# Reshaping a minibinder against a Hoeflea DUF1488 protein

The starting design was a 91-residue minibinder of four helices, and the prediction found no settled place for it on its target, a DUF1488 domain-containing protein from Hoeflea. Nothing was tested at the bench: all structures and effects on binding were computed.

Target sequence: MIAFPNEMRSFDEDAGTFRFSGYDGVMEVRFVLEAPALERLAGLSRSADTKYLDAFDQNRKQIQAAALKAYQRTHKSLIRLTTADF

Starting binder sequence: SILKLDEEQEKILRRAIKEMREEARKNKPEIEELKNSGDDLSEKDFDFFSKLQSSFYKILASQPGDTKDLIQKVFKLSKKEFLELMLEYIN

The two are predicted to dock like this:
């Protein structure tokens, strides 16, 4: 049972990744979402003007579903989500 | 308050905030700054917020009494609301 109690996320432009957290009870589970996975999910073209955080917010439901699935499979406390997870 | 707490839940919350008090006082300037920032956090600010939130959830879950419903209510707080809660006992 993992919850996503808040909508906080950050984008690391240098790494090309997003960070967010879920909680299994009181245990923090950290997720790292690769930008190419979001681009594919959102149908985005790679460009200088791409609004990655808006795309994250608009696709939050699918991102959280993939995060849940990956957590159920591995039970790790730090999980990287790639295109293969969507 | 936006939390609809009964008297027992209010007591549990106050005990948890009291336990968090030293950490909140130590980090008061950073908490104040983060409370007033937008939702597009830097990686550093995200890590700080997540650690603060995780610490509070652990303290809350450790309190005597039935904490499950209270924890769910605290889960639903916004960043600003959560940080306002953290600052309540400093002053």
């Amino acid at each position: 049972m993992i919850a996503f109690p808040n909508e906080m996320r950050s984008f690391d432009e240098d790494a090309g990744t997003f960070r967010f957290s879920g909680y299994d009870g009181v245990m923090e589970v950290r997720f790292v979402l690769e930008a190419p996975a979001l681009e594919r999910l959102a149908g985005l073209s790679r460009s200088a003007d791409t609004k990655y955080l808006d795309a994250f917010d608009q696709n939050r439901k699918q991102i959280q579903a993939a995060a849940l699935k990956a957590y159920q499979r591995t039970h790790k406390s730090l999980i990287r989500l790639t295109t293969a997870d969507f | 308050s936006i939390l609809k707490l009964d008297e027992e839940q209010e007591k549990i919350l106050r005990r948890a905030i009291k336990e968090m008090r030293e950490e909140a006082r130590k980090n008061k300037p950073e908490i104040e700054e983060l409370k007033n920032s937008g939702d597009d956090l830097s990686e550093k600010d995200f890590d700080f917020f997540s650690k603060l939130q995780s610490s509070f959830y652990k303290i809350l879950a450790s309190q005597p009494g039935d904490t499950k419903d209270l924890i769910q209510k605290v889960f639903k707080l916004s960043k600003k609301e959560f940080l306002e809660l953290m600052l309540e006992y400093i002053n």

Each variant was built on the template, meaning the best design up to that point, and compared with it. All replacements were in the binder.

## Tyr57→Phe + Lys58→Tyr

With Tyr57→Phe + Lys58→Tyr in helix 2, the design was predicted to bind worse. The pair removed a positive charge and added a ring, but neither template nor variant docked convincingly, so no contact explained the loss.

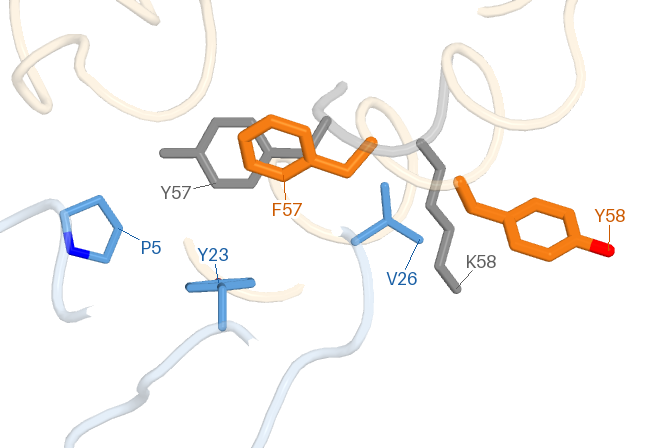
Tyr57→Phe + Lys58→Tyr with target Pro5, Tyr23 and Val26; old side chains are gray, new ones orange and target residues blue. Here and below, any dashes link polar atoms that lie close in one sampled model; the text follows the consensus of the predictions, so the two can differ.

## Asp40→Leu + Ser54→Ile

Asp40→Leu + Ser54→Ile came out behind in the prediction. Two polar side chains, one in the loop before helix 2 and one within that helix, became hydrophobic, and the binder's placement remained uncertain.

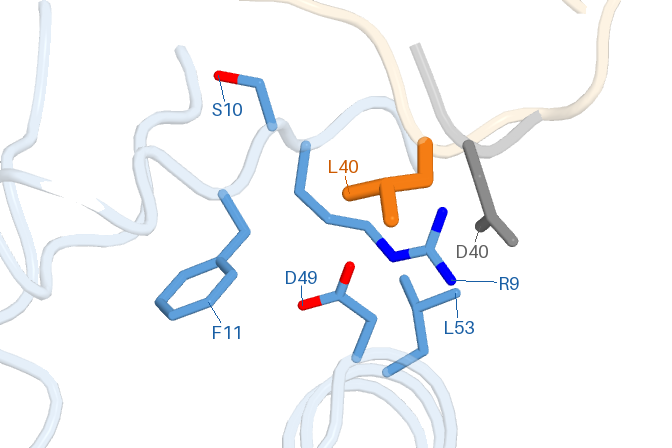
Asp40→Leu with target Arg9, Ser10, Phe11, Asp49 and Leu53.

## Phe46→Asp

Phe46→Asp reduced predicted binding. A carboxylate is much harder to bury than a phenyl ring, which may have mattered on helix 2, although there was no reliable interface to inspect.

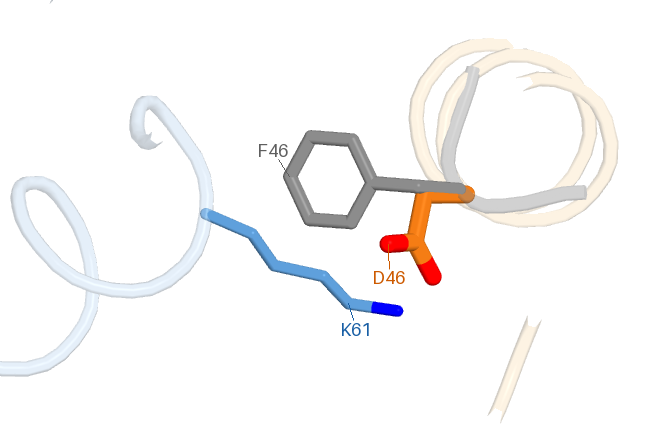
Phe46→Asp with target Lys61, the old binder superimposed on the new pose.

## Asp47→Trp + Ser50→Tyr

The variant carrying Asp47→Trp + Ser50→Tyr was inferior by the score. Large aromatics on successive turns of helix 2 produced no defined binding mode, and the starting design remained the template.

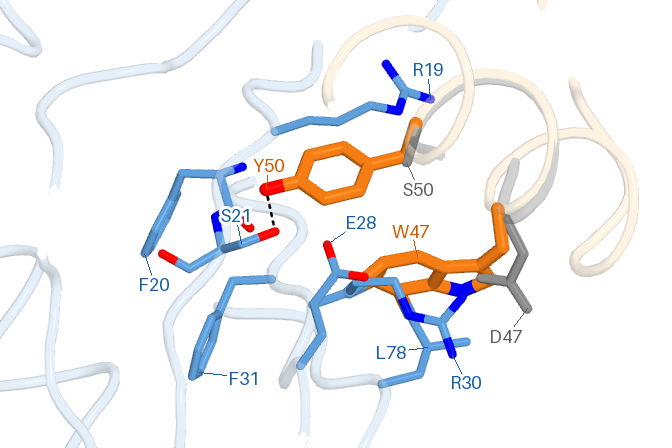
Asp47→Trp + Ser50→Tyr with target residues including Arg19, Glu28 and Arg30, the old binder superimposed on the new pose.

## Glu43→Ala

Glu43→Ala improved predicted binding and became the template. The previously unplaced binder now sat in a definite position, with Ala43 of helix 2 lying against target Arg19 and its backbone hydrogen-bonded to target Ser10. Glutamate's length or charge had plausibly obstructed this close approach.

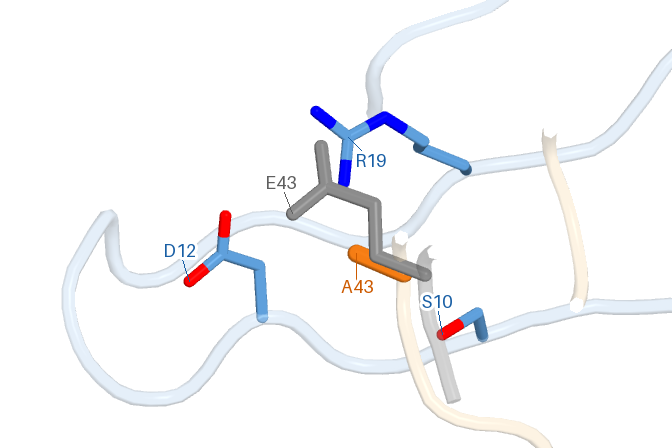
Glu43→Ala with target Ser10, Asp12 and Arg19.

## Asp40→Thr + Tyr57→His

Asp40→Thr + Tyr57→His fell far behind in the prediction. Asp40 had touched target Leu53, while Tyr57 had rested on target Tyr23 and Val26; the variant could no longer be placed reliably. The smaller, more polar histidine may have suited that hydrophobic patch poorly, but its effect could not be separated from the threonine's.

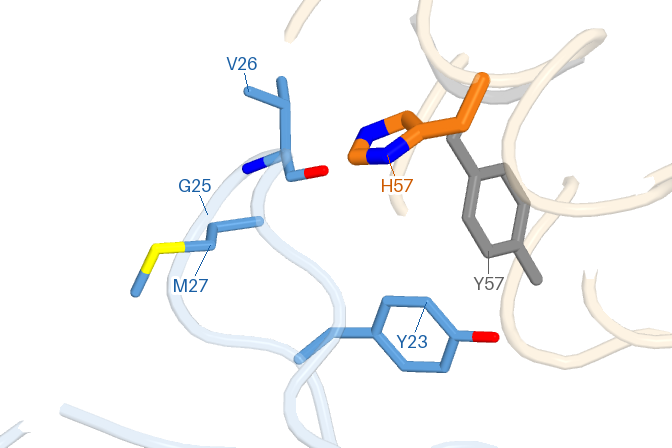
Tyr57→His with target Tyr23, Gly25, Val26 and Met27.

## Lys35→Ala

Predicted binding was essentially unchanged by Lys35→Ala. Neither side chain at this helix 1 position made lasting contact with the target, and the template kept its lysine.

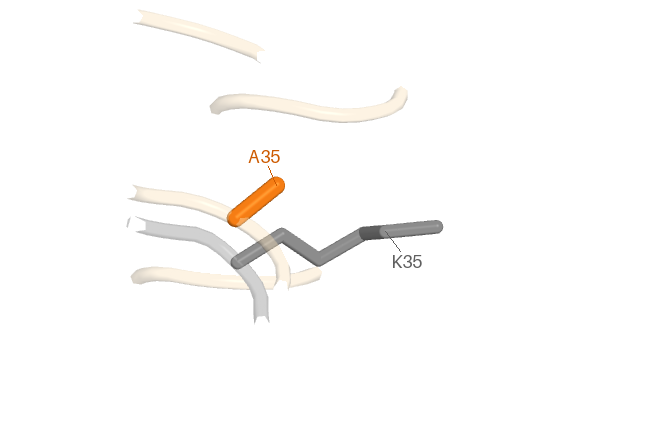
Lys35→Ala, with no target residue near enough to draw.

## Asp40→Asn

Asp40→Asn came out about level in the prediction and was not adopted. Asparagine preserved the contact with target Leu53 and added a hydrogen bond to the backbone of target Phe11. However, binder Ser42 and Ala43 lost their backbone hydrogen bonds to target Ser10, and binder Asp47 lost its salt bridge to target Arg19. Gain and losses apparently cancelled.

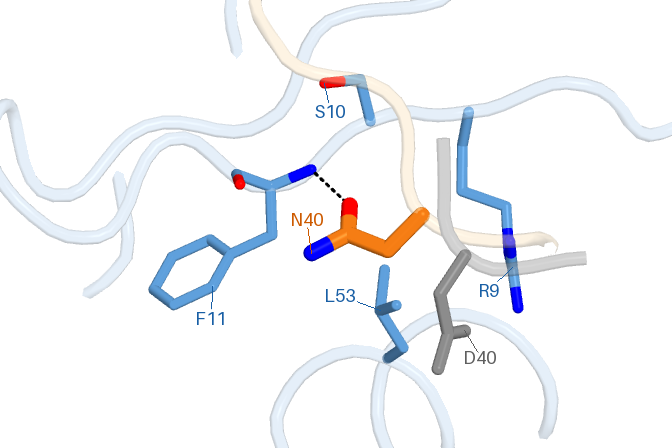
Asp40→Asn with target Arg9, Ser10, Phe11 and Leu53.

## Asp6→Ser + Asp40→Asn

Asp6→Ser + Asp40→Asn made no appreciable difference to predicted binding, so the template stood. Binder position 6, in a loop, stayed out of the interface. Asn40 kept the contact with target Leu53, this time without the hydrogen bond, while the links from binder Ser42 to target Ser10 and from binder Asp47 to target Arg19 again disappeared.

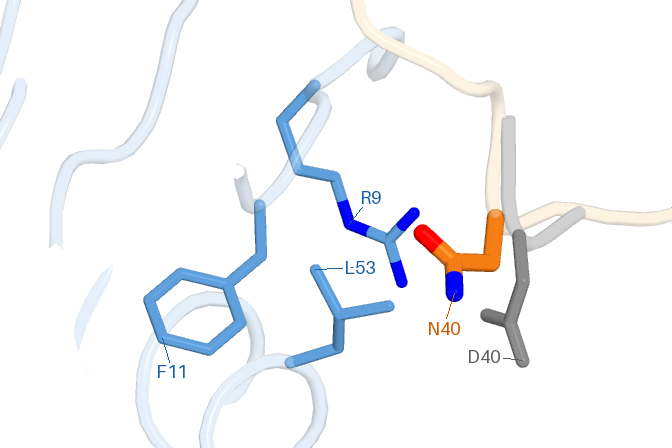
Asp40→Asn with target Arg9, Phe11 and Leu53.

## Phe46→Met + Tyr57→Phe

The Phe46→Met + Tyr57→Phe variant was predicted to bind far worse. Phe46 had nestled among target Met8, Arg9, Ser10, Arg19 and Phe20, and Tyr57 against target Tyr23 and Val26; afterwards the docking became uncertain. Exchanging a flat ring for a flexible chain, removing the tyrosine hydroxyl, or both could have been responsible.

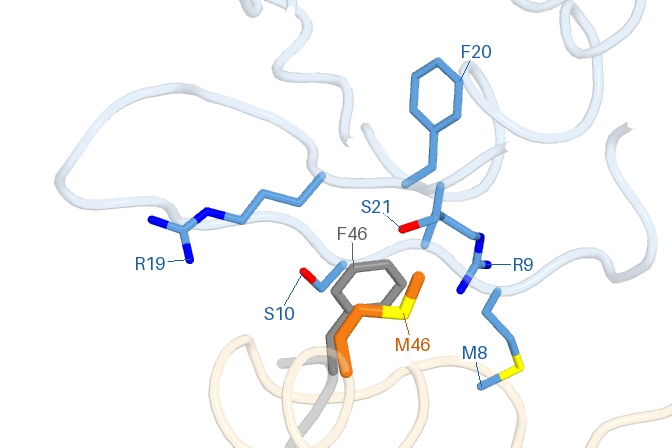
Phe46→Met with target Met8, Arg9, Ser10, Arg19, Phe20 and Ser21.

## Lys51→Asp + Phe75→Met

Lys51→Asp + Phe75→Met came out far ahead in the prediction, and both replacements entered the template. Lys51 had had no regular partner, whereas Asp51 formed a salt bridge from helix 2 to target Arg30, despite lying near the like charge of target Glu28. On helix 3, Met75 kept phenylalanine's contacts with target Pro5 and Tyr23 and also reached Val26. Better charge pairing and a more adaptable hydrophobic side chain were both plausible causes, but neither was tested alone.

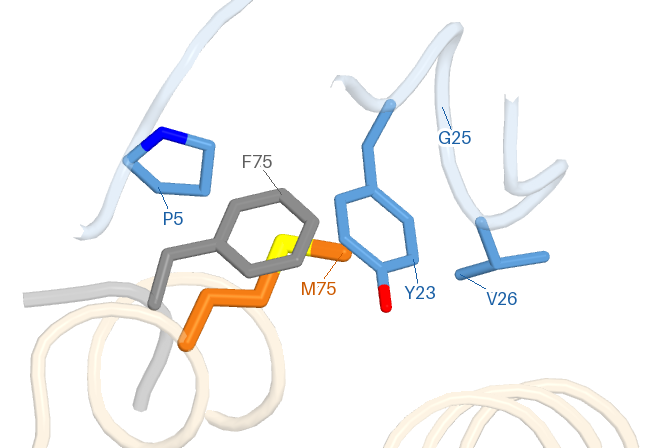
Phe75→Met with target Pro5, Tyr23, Gly25 and Val26.

## Phe46→Leu

Phe46→Leu sharply reduced predicted binding. Leucine still touched target Met8, Arg9, Ser10 and Arg19 but no longer reached Phe20. Binder Ser42, Ala43 and Ser54 also lost contacts with target Ser10, Asp12 and Glu28, respectively. This single replacement suggested that the site needed the ring's size and shape as well as its hydrophobicity.

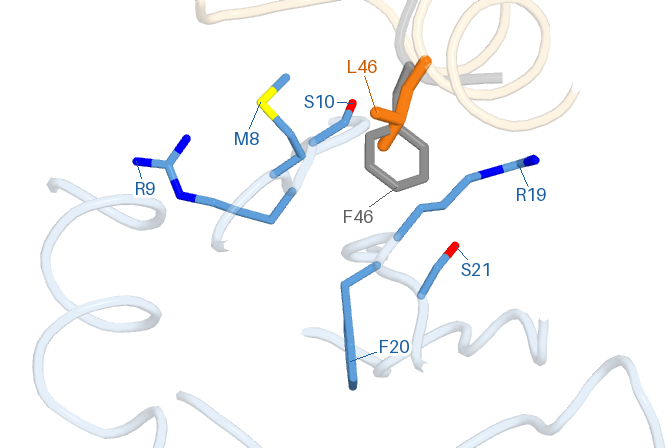
Phe46→Leu with target Met8, Arg9, Ser10, Arg19, Phe20 and Ser21.

## Tyr57→Asp + Met75→Val

By the score, Tyr57→Asp + Met75→Val was greatly inferior. Asp57 only grazed target Tyr23 and Val26, where tyrosine had packed. Val75 held on to target Pro5 and Tyr23 but let go of Val26, and binder Asp47 lost its salt bridge to target Arg30. New hydrogen bonds, from the Val75 backbone to target Asn6 and from binder Ser50 and Gln53 to target Glu28 and Tyr23, seemingly could not compensate for the thinner hydrophobic packing.

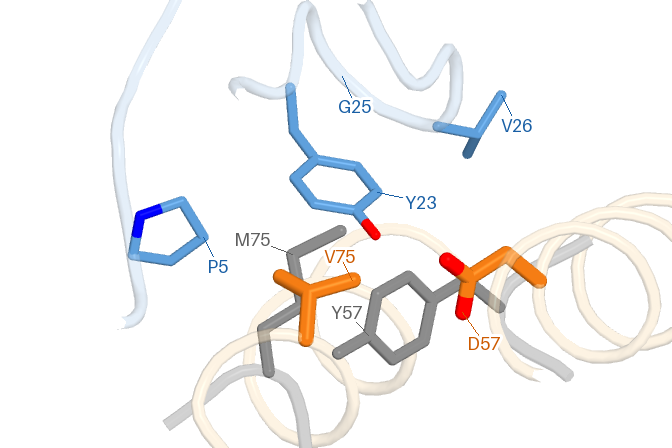
Tyr57→Asp + Met75→Val with target Pro5, Tyr23, Gly25 and Val26.

## Asp39→Ser

Asp39→Ser left predicted binding about the same and was not kept. Both residues at this loop position hydrogen-bonded to target Arg9 through the backbone, which probably explained the tolerance. Binder Ala43 lost touch with target Asp12 at no evident cost.

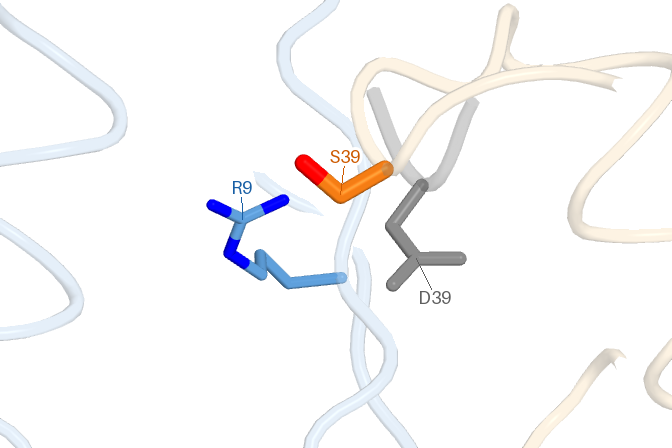
Asp39→Ser with target Arg9.

## Asp47→Arg + Ser54→Gln

With Asp47→Arg + Ser54→Gln, the design was predicted to bind much worse. Asp47 had formed salt bridges with target Arg19 and Arg30, and Ser54 had lain against target Glu28; the variant had no dependable binding mode. Repulsion among the arginines was a likely cause, though the longer glutamine may have contributed.

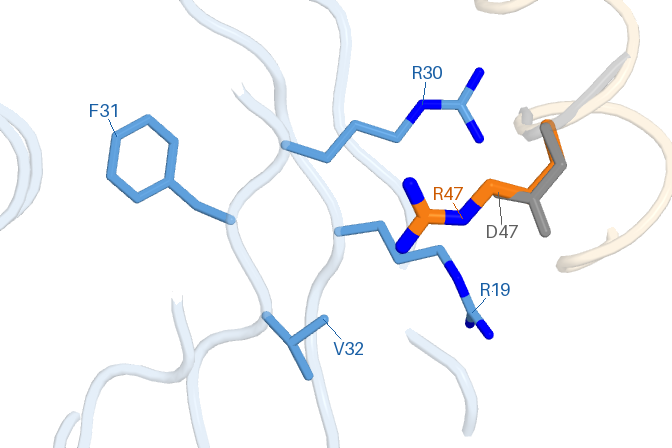
Asp47→Arg with target Arg19, Arg30, Phe31 and Val32, the variant superimposed on the earlier design's pose.

## Asp40→Asn + Lys80→Glu

Asp40→Asn + Lys80→Glu was superior by the score and became the template. Asn40 traded aspartate's salt bridge with target Arg9 for a hydrogen bond to the backbone of target Phe11, still touching Leu53. Binder Asp39 took over that salt bridge and the Met75 backbone bonded to target Asn6, while binder Leu41 and Ser42 lost contacts around target Met8 and Ser10.

Position 80, on helix 4, had no persistent target contact before or after, though an acid might suit this arginine-bearing site from a distance. Since Asp40→Asn had been neutral on an earlier template, the source of the gain remained open.

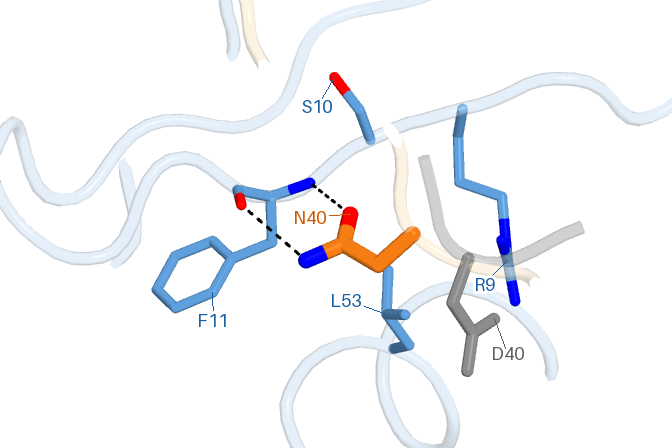
Asp40→Asn with target Arg9, Ser10, Phe11 and Leu53.

## Leu60→Ala + Ile90→Ala

Predicted binding dropped steeply with Leu60→Ala + Ile90→Ala. Neither position, in helices 2 and 4, steadily touched the target in either design. Binder Met75 slipped off target Val26 while a few contacts formed elsewhere, hardly explaining so large a loss. Shortening two hydrophobic side chains may instead have loosened the binder's own fold.

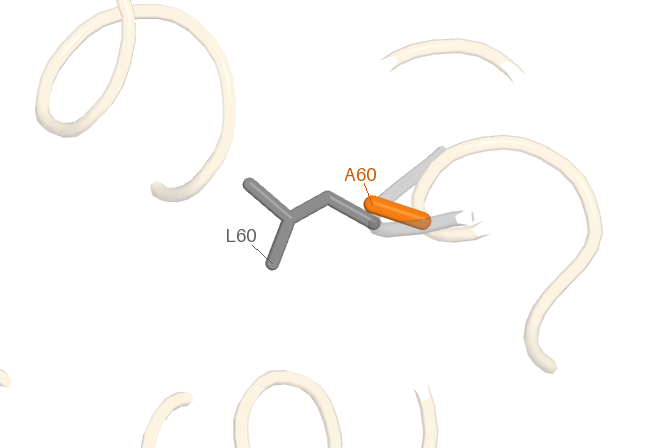
Leu60→Ala, with no target residue near enough to draw.

## The final design: Asp40→Asn + Glu43→Ala + Lys51→Asp + Phe75→Met + Lys80→Glu

The best design carried these five replacements. It had a confidently modelled interface and was predicted to bind far better than the start.

Final binder sequence: SILKLDEEQEKILRRAIKEMREEARKNKPEIEELKNSGDNLSAKDFDFFSDLQSSFYKILASQPGDTKDLIQKVMKLSKEEFLELMLEYIN

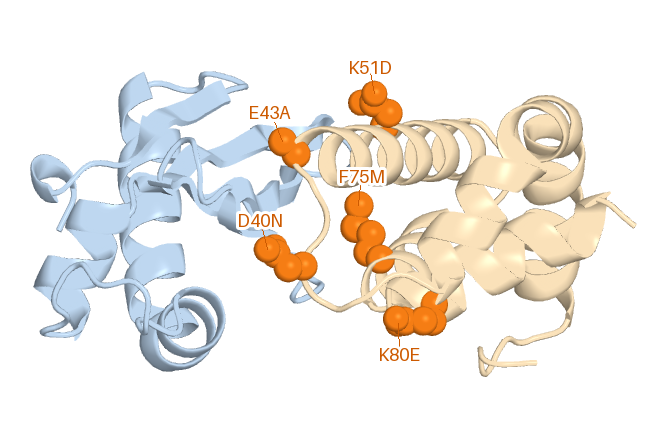
The whole final complex, with the target pale blue, the binder pale orange and side chains that differ from the start as orange spheres.

## What this target wants from a binder

The predictions favored an interface built along binder helix 2, with phenylalanine at position 46 set among target Met8, Arg9, Ser10, Arg19 and Phe20, and a small residue at 43 beside target Arg19. Acidic side chains matched the target's arginines: binder Asp47 paired with Arg19 and Arg30, Asp51 with Arg30, and Asp39 with Arg9. Binder position 40 accepted aspartate or asparagine.

At the target's hydrophobic patch of Pro5, Tyr23 and Val26, the favored design placed tyrosine at 57 and methionine at 75, supported by binder Ala61, Ile71 and Lys76. The evidence for positions 47, 51, 57 and 75 came only from paired replacements, so it was less direct than that for 43 and 46.

The predictions argued against glutamate at 43, a non-aromatic residue at 46, a positive charge facing the arginines, and shorter or more polar side chains over the hydrophobic patch. They also favored keeping binder Leu60 and Ile90, since trimming that pair was costly even though neither lay in the interface.